Client: The target is a viral dATP/dGTP diphosphohydrolase N-terminal domain-containing protein, and the binder is an 84-residue minibinder.

Target: MITVDDLAAAMREAYGLHVGEPVKPWAQADKDKQEAWRVCVRAALEAMRTPSDSAGRAVNVLTGKPLNDPQGAVLAHFVLRETIDAILEEG

Starting design: SLANLSPNELLTIFIIKKSLEENPEEFVKIFKDSAKKYPKEERKKLYKLMIEALENLIEETDDPEVKETYKELKKKFEELKKEN

Predicted structure:
């Protein structure tokens, strides 16, 4: 399972690229800033737990179905919520 | 195609694919345990949808090691669907 730290490291790297400032490796980052990035990741994951048309469309692409197929939303709601809960429980 | 997907859609695909590839046994356990919360007919639908997703992933994947992982997962979900 991908972890909160994996996502936080990726988010921090993307932010550094956006502002034009290189970032140190995740393990060398300031501990207070590491926690701030984890908080942001947890908030994003919590927001994604709510069913959305975007998640349904993503799953339809994954399953080779038309973008608006209602079965994508069913699978997405089940899989994404359970996966996010597992990620949040580990970190 | 992936080029027309929003950042949220791409993140959703990334999370699902990485969970299947990096921790296939944990993914199966979570799926199975969570599916038990649903009526039998709904569980069968969830397994069917997951099997269909894996069929598409097998077809689209070029990496032989990843393709074999998806085939093993598909077989596992087919067994779960039959048991339940």
């Amino acid at each position: 399972m991908i972890t909160v730290d994996d996502l936080a490291a990726a988010m921090r790297e993307a932010y550094g690229l956006h502002v034009g400032e290189p970032v140190k490796p995740w393990a060398q980052a300031d501990k207070d800033k590491q926690e701030a990035w984890r908080v942001c990741v947890r908030a994003a994951l919590e927001a994604m737990r709510t069913p959305s048309d975007s998640a349904g469309r993503a799953v339809n692409v994954l399953t080779g179905k038309p973008l608006n197929d209602p079965q994508g939303a069913v699978l997405a709601h089940f899989v994404l919520r359970e996966t996010i809960d597992a990620i949040l429980e580990e970190g | 195609s992936l080029a027309n997907l929003s950042p949220n859609e791409l993140l959703t695909i990334f999370i699902i694919k990485k969970s299947l590839e990096e921790n296939p046994e944990e993914f199966v356990k979570i799926f199975k345990d969570s599916a038990k919360k649903y009526p039998k007919e709904e569980r069968k639908k969830l397994y069917k949808l997951m099997i269909e997703a894996l069929e598409n992933l097998i077809e689209e994947t070029d990496d032989p090691e990843v393709k074999e992982t998806y085939k093993e997962l598909k077989k596992k979900f087919e067994e779960l669907k039959k048991e339940n």

How does the design sit?

Consultant: All structures and shifts in binding here are computed, and none has been checked by experiment. The binder uses three helices. On helix 1, Leu11, Thr12, Ile13, Ile15 and Ile16 cover a nonpolar target surface that includes Met48, Ala58, Leu62 and Leu80. On helix 2, Phe31 rests against the target's Leu75, Phe78 and Val79, while Ser34 hydrogen-bonds to target Glu82. Helix 3 sets Leu49 against the target's Gln71, Val74 and Leu75.

Client: What does p.Asn23Gly do?

Consultant: It is predicted to be harmless, with no gain, so the starting design remains the baseline. Binder Asn23, in the loop after helix 1, lies against target Met1, which glycine only grazes. That side-chain contact seems to contribute little.

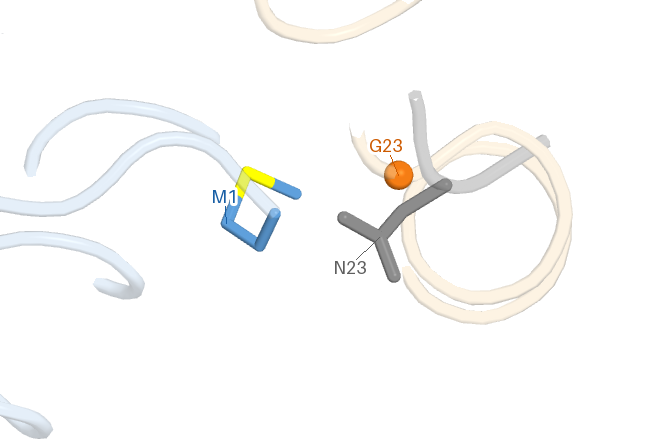
The p.Asn23Gly edit beside target Met1, with the old side chain in gray, the new residue in orange and the target in blue. Throughout, dashed lines are the polar contacts of just the one model drawn; only those that persist from model to model count as bonds in the text.

Client: How about p.Phe31Val + p.Leu49Trp?

Consultant: This candidate ranks worse and is set aside. Binder Phe31 and Leu49 both meet the patch around target Leu75. Valine may leave a gap and tryptophan may crowd its neighbors, but the candidate cannot be placed reliably on the target, so its contacts are unknown and neither edit can be singled out.

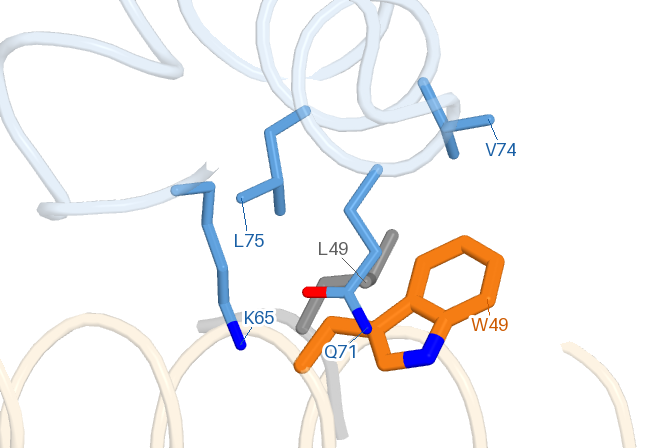
The p.Leu49Trp edit with target Lys65, Gln71, Val74 and Leu75.

Client: And p.Leu49Gln alone?

Consultant: Predicted affinity falls, so the baseline keeps Leu49. Again there is no trustworthy bound arrangement to inspect. A reasonable inference is that a polar amide is a poor replacement for leucine against the target's hydrophobic Val74 and Leu75.

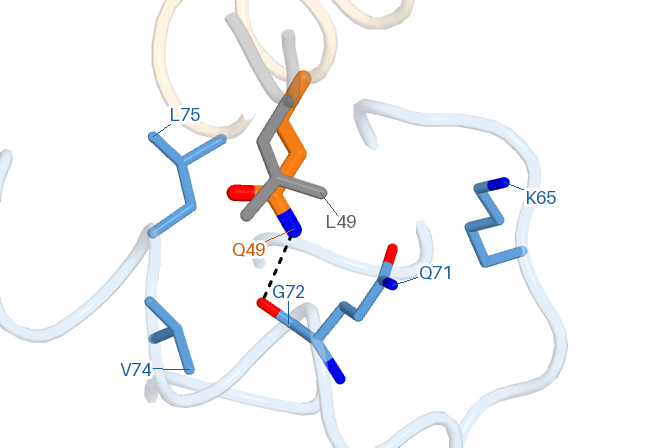
The p.Leu49Gln edit with target Lys65, Gln71, Val74 and Leu75.

Client: What happens with p.Glu22Asn?

Consultant: It gives a better predicted binder, which becomes the baseline. Binder Glu22, at the end of helix 1, has no consistent partner, whereas asparagine brushes target Met1, Ile2 and Asp6. Binder Phe27 also gains contact with Met1. Removing a negative charge near Asp6 may help, though such light contacts leave the reason uncertain.

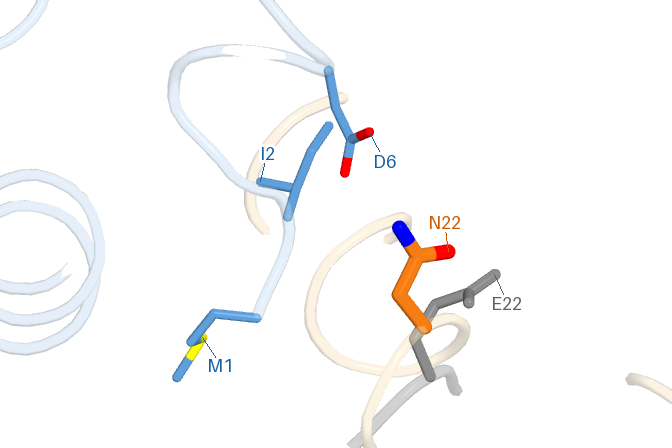
The p.Glu22Asn edit near target Met1, Ile2 and Asp6.

Client: What about p.Ser34Gly?

Consultant: Predicted affinity rises, and the edit is carried forward. Serine on binder helix 2 contacts target Phe78 and hydrogen-bonds to Glu82; glycine hardly reaches either. Binder Phe27 meanwhile trades target Met1 for Thr83. The contacts don't readily explain the gain, but they suggest that a modelled hydrogen bond can be dispensable.

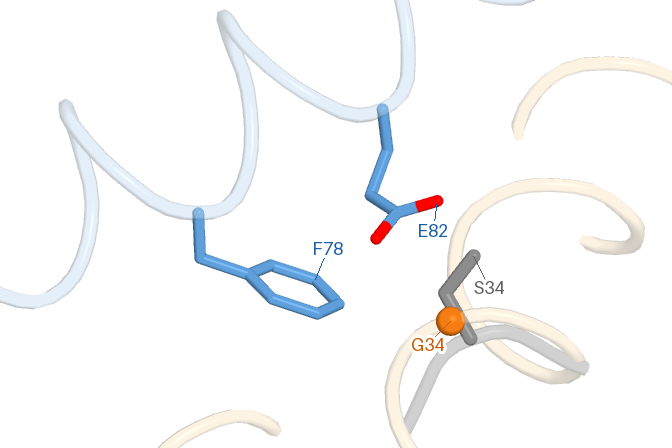
The p.Ser34Gly edit opposite target Phe78 and Glu82.

Client: How does p.Asn8Phe + p.Lys18Asn fare?

Consultant: It ranks better, and both helix 1 edits join the baseline. Binder Asn8 only skims target Met48 and Ser54, while phenylalanine settles against both. Binder position 18 contacts target Ile2 before and after. Covering methionine with an aromatic ring is a plausible source of the gain, although the edits aren't tested separately.

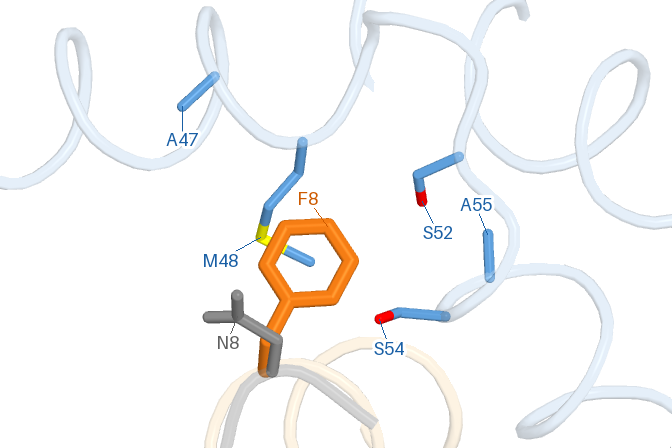
The p.Asn8Phe edit among target Ala47, Met48, Ser54 and Ala55.

Client: And p.Lys45Phe + p.Glu60Arg?

Consultant: The pair is predicted to be helpful and is kept. Both helix 3 positions previously make only glancing contact. Now binder Phe45 lies against target Gln71, and Arg60 hydrogen-bonds to the backbone of target Val61 and Leu62 while resting along Thr63 and Gly64. Arginine can donate hydrogen bonds to backbone carbonyls, which glutamate cannot. Either edit, or both, could be responsible.

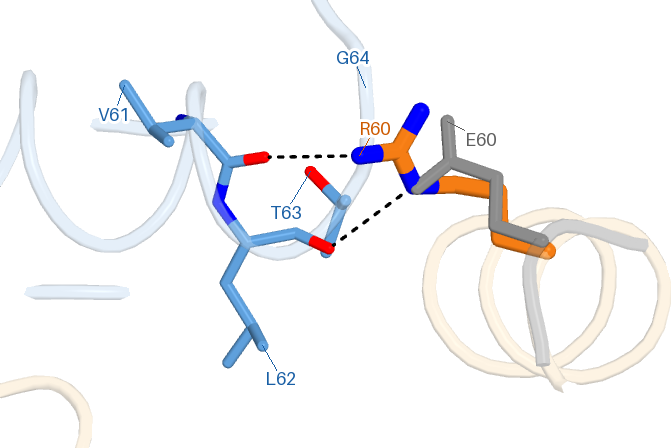
The p.Glu60Arg edit alongside target Val61, Leu62, Thr63 and Gly64.

Client: What comes of p.Phe8Leu + p.Phe31Ile + p.Gly34His + p.Leu46Met?

Consultant: Predicted affinity decreases sharply, so the baseline stands. Binder Leu8 keeps target Met48 but loses Ser54, and Ile31 keeps target Val79 but loses Leu75 and Phe78. Binder His34 gains contact with target Phe78 and a hydrogen bond to Glu82, while Met46 meets Phe78 as leucine does. Losing the coverage of the aromatic rings is a likely cost, though the blame can't be divided among the edits.

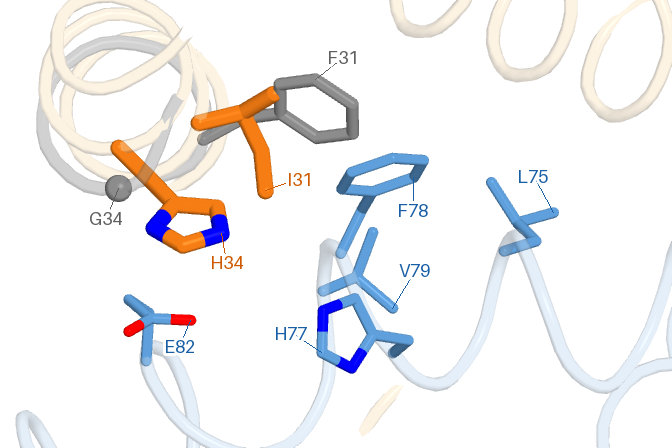
The p.Phe31Ile + p.Gly34His edits with target Leu75, Phe78, Val79 and Glu82.

Client: What about p.Leu10Phe + p.Asn23His + p.Ile30Leu + p.Asn56Gly?

Consultant: Predicted affinity increases, and all four enter the baseline. Binder Leu10 on helix 1 has no stable partner, but phenylalanine reaches the target's Ala10, Met11 and Ala14, where small alanines plausibly leave room for a ring. Binder His23 keeps a hydrogen bond to the target's Met1 backbone and adds contact with Ile2. Binder Leu30 exchanges target Glu82 for Met1, and Gly56 gives up a hydrogen bond to the backbone of target Thr63. The added nonpolar contact may outweigh that loss, but the credit belongs to the set.

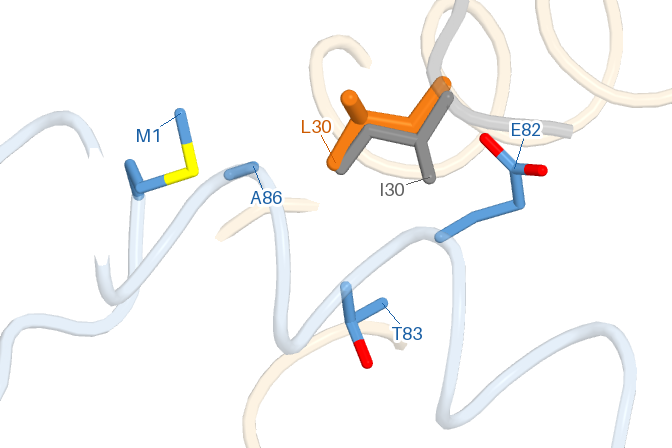
The p.Ile30Leu edit with target Met1, Glu82, Thr83 and Ala86.

Client: How does p.His23Arg compare?

Consultant: It makes a poorer predicted binder, so His23 stays. Arginine preserves the loop's contacts with target Met1 and Ile2 and adds a salt bridge to Asp6, while binder Phe27 loses target Thr83. The new charge pair may not repay that loss or the cost of ordering a long side chain.

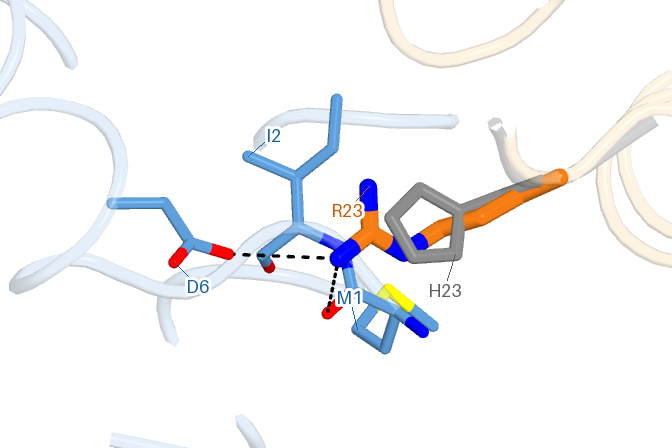
The p.His23Arg edit near target Met1, Ile2 and Asp6.

Client: And p.Glu26Met + p.Lys37Tyr?

Consultant: The candidate ranks about level, leaving the baseline unchanged. On binder helix 2, Met26 makes fuller contact with target Met1 than glutamate does, while Tyr37 loses lysine's salt bridge to target Glu82 and finds no replacement. The effects may cancel, or both may be small.

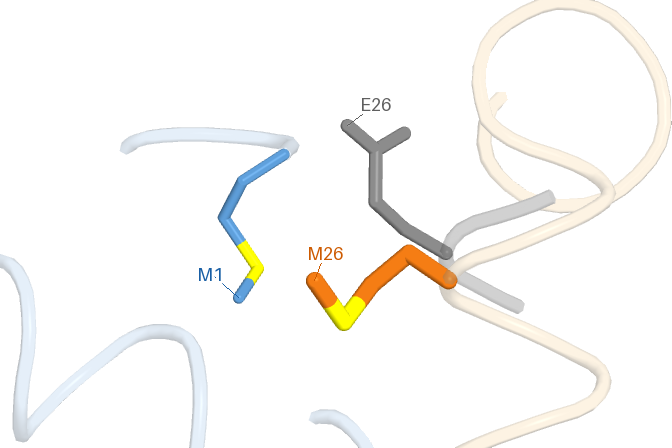
The p.Glu26Met edit beside target Met1.

Client: What does p.Glu9Thr do?

Consultant: It is predicted to be helpful and becomes part of the baseline. Glutamate on binder helix 1 lies against target Ser54 and Ala58, which threonine scarcely touches. Withdrawing a charge from these uncharged neighbors might reduce the cost of shedding water, but no new contact accounts for the gain.

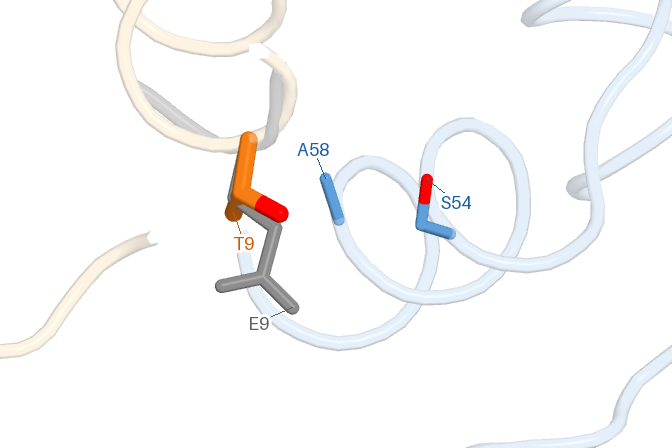
The p.Glu9Thr edit opposite target Ser54 and Ala58.

Client: How about p.Ala3Gly + p.Ile16Leu + p.His23Glu + p.Leu57Glu?

Consultant: That candidate ranks far worse and is dropped. Binder Gly3 loses a backbone hydrogen bond to target His18, Leu16 shifts from target Leu62 to Val79, and Glu23 holds target Met1 but releases Ile2. On helix 3, Glu57 still meets target Leu62, now putting a charge against a hydrophobic side chain. Binder Phe10 also loses target Met11 and Ala14. Poorer cover for Leu62 is one possible cause among several.

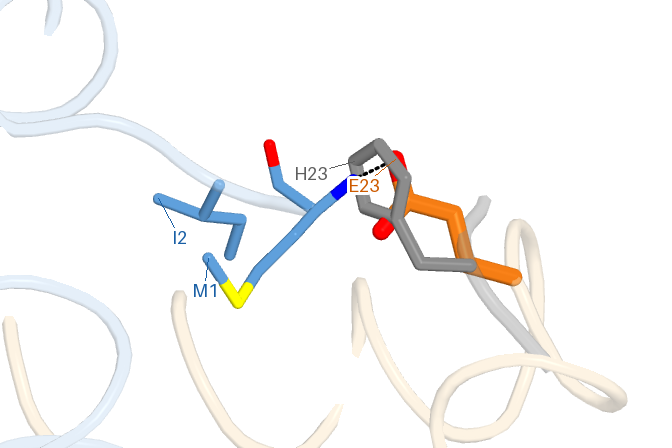
The p.His23Glu edit with target Met1 and Ile2.

Client: What happens with p.Ala53Gly?

Consultant: Predicted affinity is essentially unchanged, and the baseline keeps alanine. Binder Ala53 on helix 3 rests on target Thr63, and glycine largely gives up that contact, so the methyl group appears to matter little.

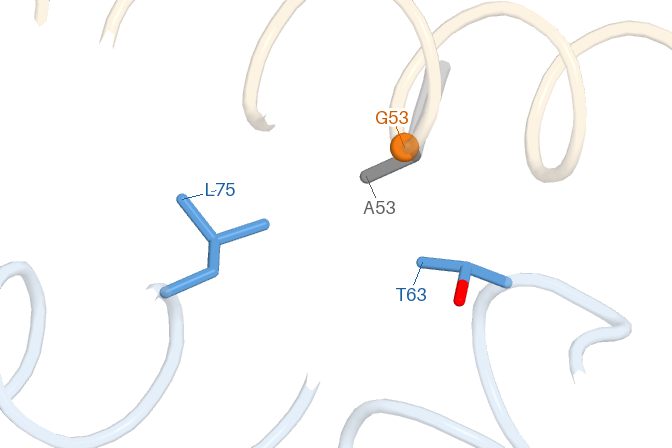
The p.Ala53Gly edit near target Thr63 and Leu75.

Client: And p.Phe10Leu + p.Lys37Arg?

Consultant: Predicted affinity falls steeply, and neither edit is kept. Binder Leu10 loses the ring's hold on target Ala10, Met11 and Ala14, and neighboring Phe8 and Leu11 lose target Ala44 and Leu7, respectively. Binder Arg37 preserves the salt bridge to target Glu82, so suspicion falls mainly on position 10.

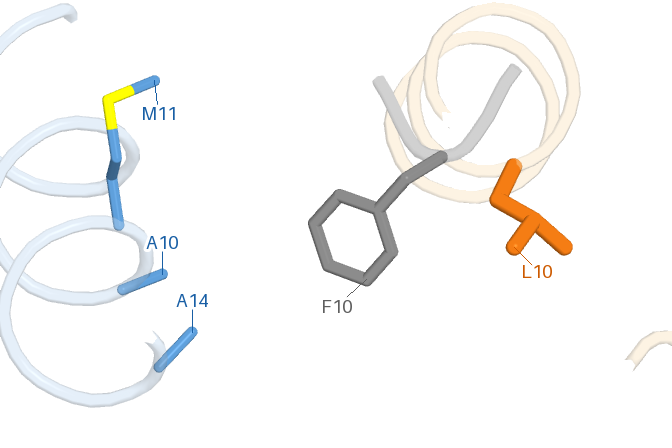
The p.Phe10Leu edit facing target Ala10, Met11 and Ala14.

Client: How does p.Leu11Arg + p.Phe31Leu fare?

Consultant: The pair is predicted to be very harmful, so the baseline holds. Binder Leu11 nestles among target Leu7, Met11 and Met48, a greasy site ill suited to a charge, and arginine only grazes Met11. Binder Leu31 retains target Phe78 and Val79 but swaps Leu75 for Glu82. Both edits give up hydrophobic contacts, and either could drive the decline.

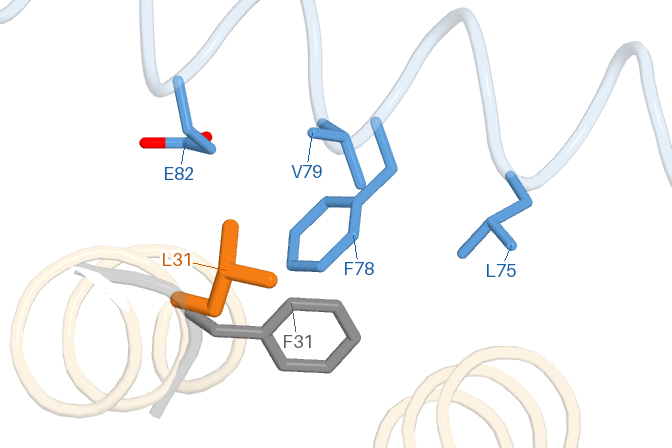
The p.Phe31Leu edit with target Leu75, Phe78, Val79 and Glu82.

Client: What about p.Phe10Leu + p.Ser19Leu?

Consultant: It is a far poorer predicted binder and is not adopted. Leu19 on binder helix 1 reaches target Met1 and Thr83, where serine makes little contact, but Leu10 again leaves the target's Ala10, Met11 and Ala14. Large drops with different companion edits point toward binder Phe10 being important, though it is never changed alone.

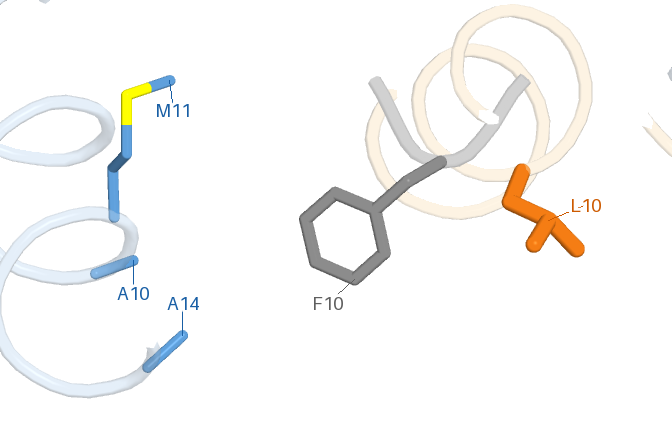
The p.Phe10Leu edit shown with target Ala10, Met11 and Ala14.

Client: And p.Glu26Asp?

Consultant: It ranks about the same, so Glu26 stays. At this helix 2 position, either acid lies against target Met1 and hydrogen-bonds to its backbone, which probably explains why shortening the side chain is tolerated.

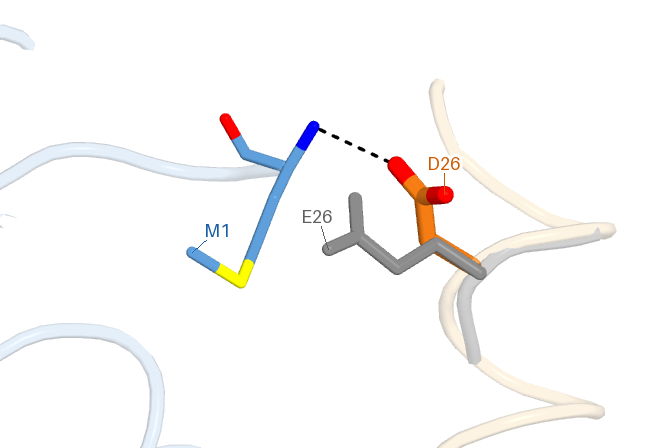
The p.Glu26Asp edit beside target Met1.

Client: Which design comes out best overall?

Consultant: The baseline carrying p.Asn8Phe + p.Glu9Thr + p.Leu10Phe + p.Lys18Asn + p.Glu22Asn + p.Asn23His + p.Ile30Leu + p.Ser34Gly + p.Lys45Phe + p.Asn56Gly + p.Glu60Arg. It is a far better predicted binder than the start, with a confidently modelled interface.

Final design: SLANLSPFTFLTIFIIKNSLENHPEEFVKLFKDGAKKYPKEERKFLYKLMIEALEGLIERTDDPEVKETYKELKKKFEELKKEN

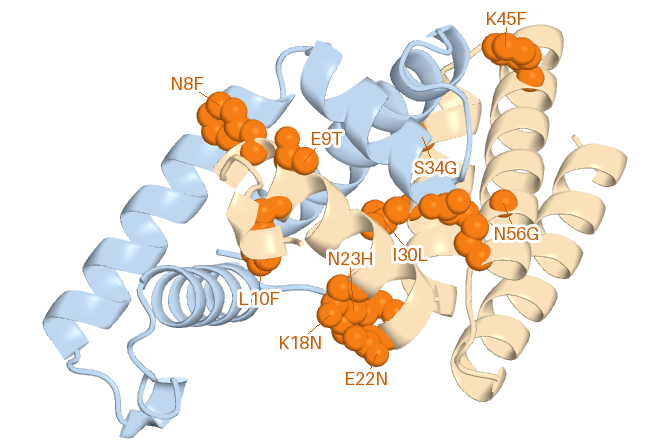
The whole final complex, with the target in pale blue, the binder in pale orange and side chains that differ from the start as orange spheres.

Client: So what does this target want from a binder?

Consultant: The predictions favor broad hydrophobic coverage. On binder helix 1, that means aromatic rings at position 8, by target Met48, and position 10, over target Ala10, Met11 and Ala14, with a nonpolar Leu11 alongside. The target's patch around Leu75 and Phe78 favors binder Phe31 and Leu49, while its Leu62 is covered by binder Ile13, Ile16 and Leu57. Among polar contacts, the favored design has Arg60 and His23 bonding to the target's backbone. Single edits favor threonine at binder position 9, asparagine at 22 and glycine at 34, for less obvious reasons.

The predictions disfavor glutamine at binder position 49 and arginine at 23. They also argue against smaller aliphatic residues at 8, 10 or 31 and charges at 11 or 57, although that evidence comes from combined edits. An extra salt bridge or hydrogen bond does not reliably raise predicted affinity, so preserving the nonpolar contacts comes first.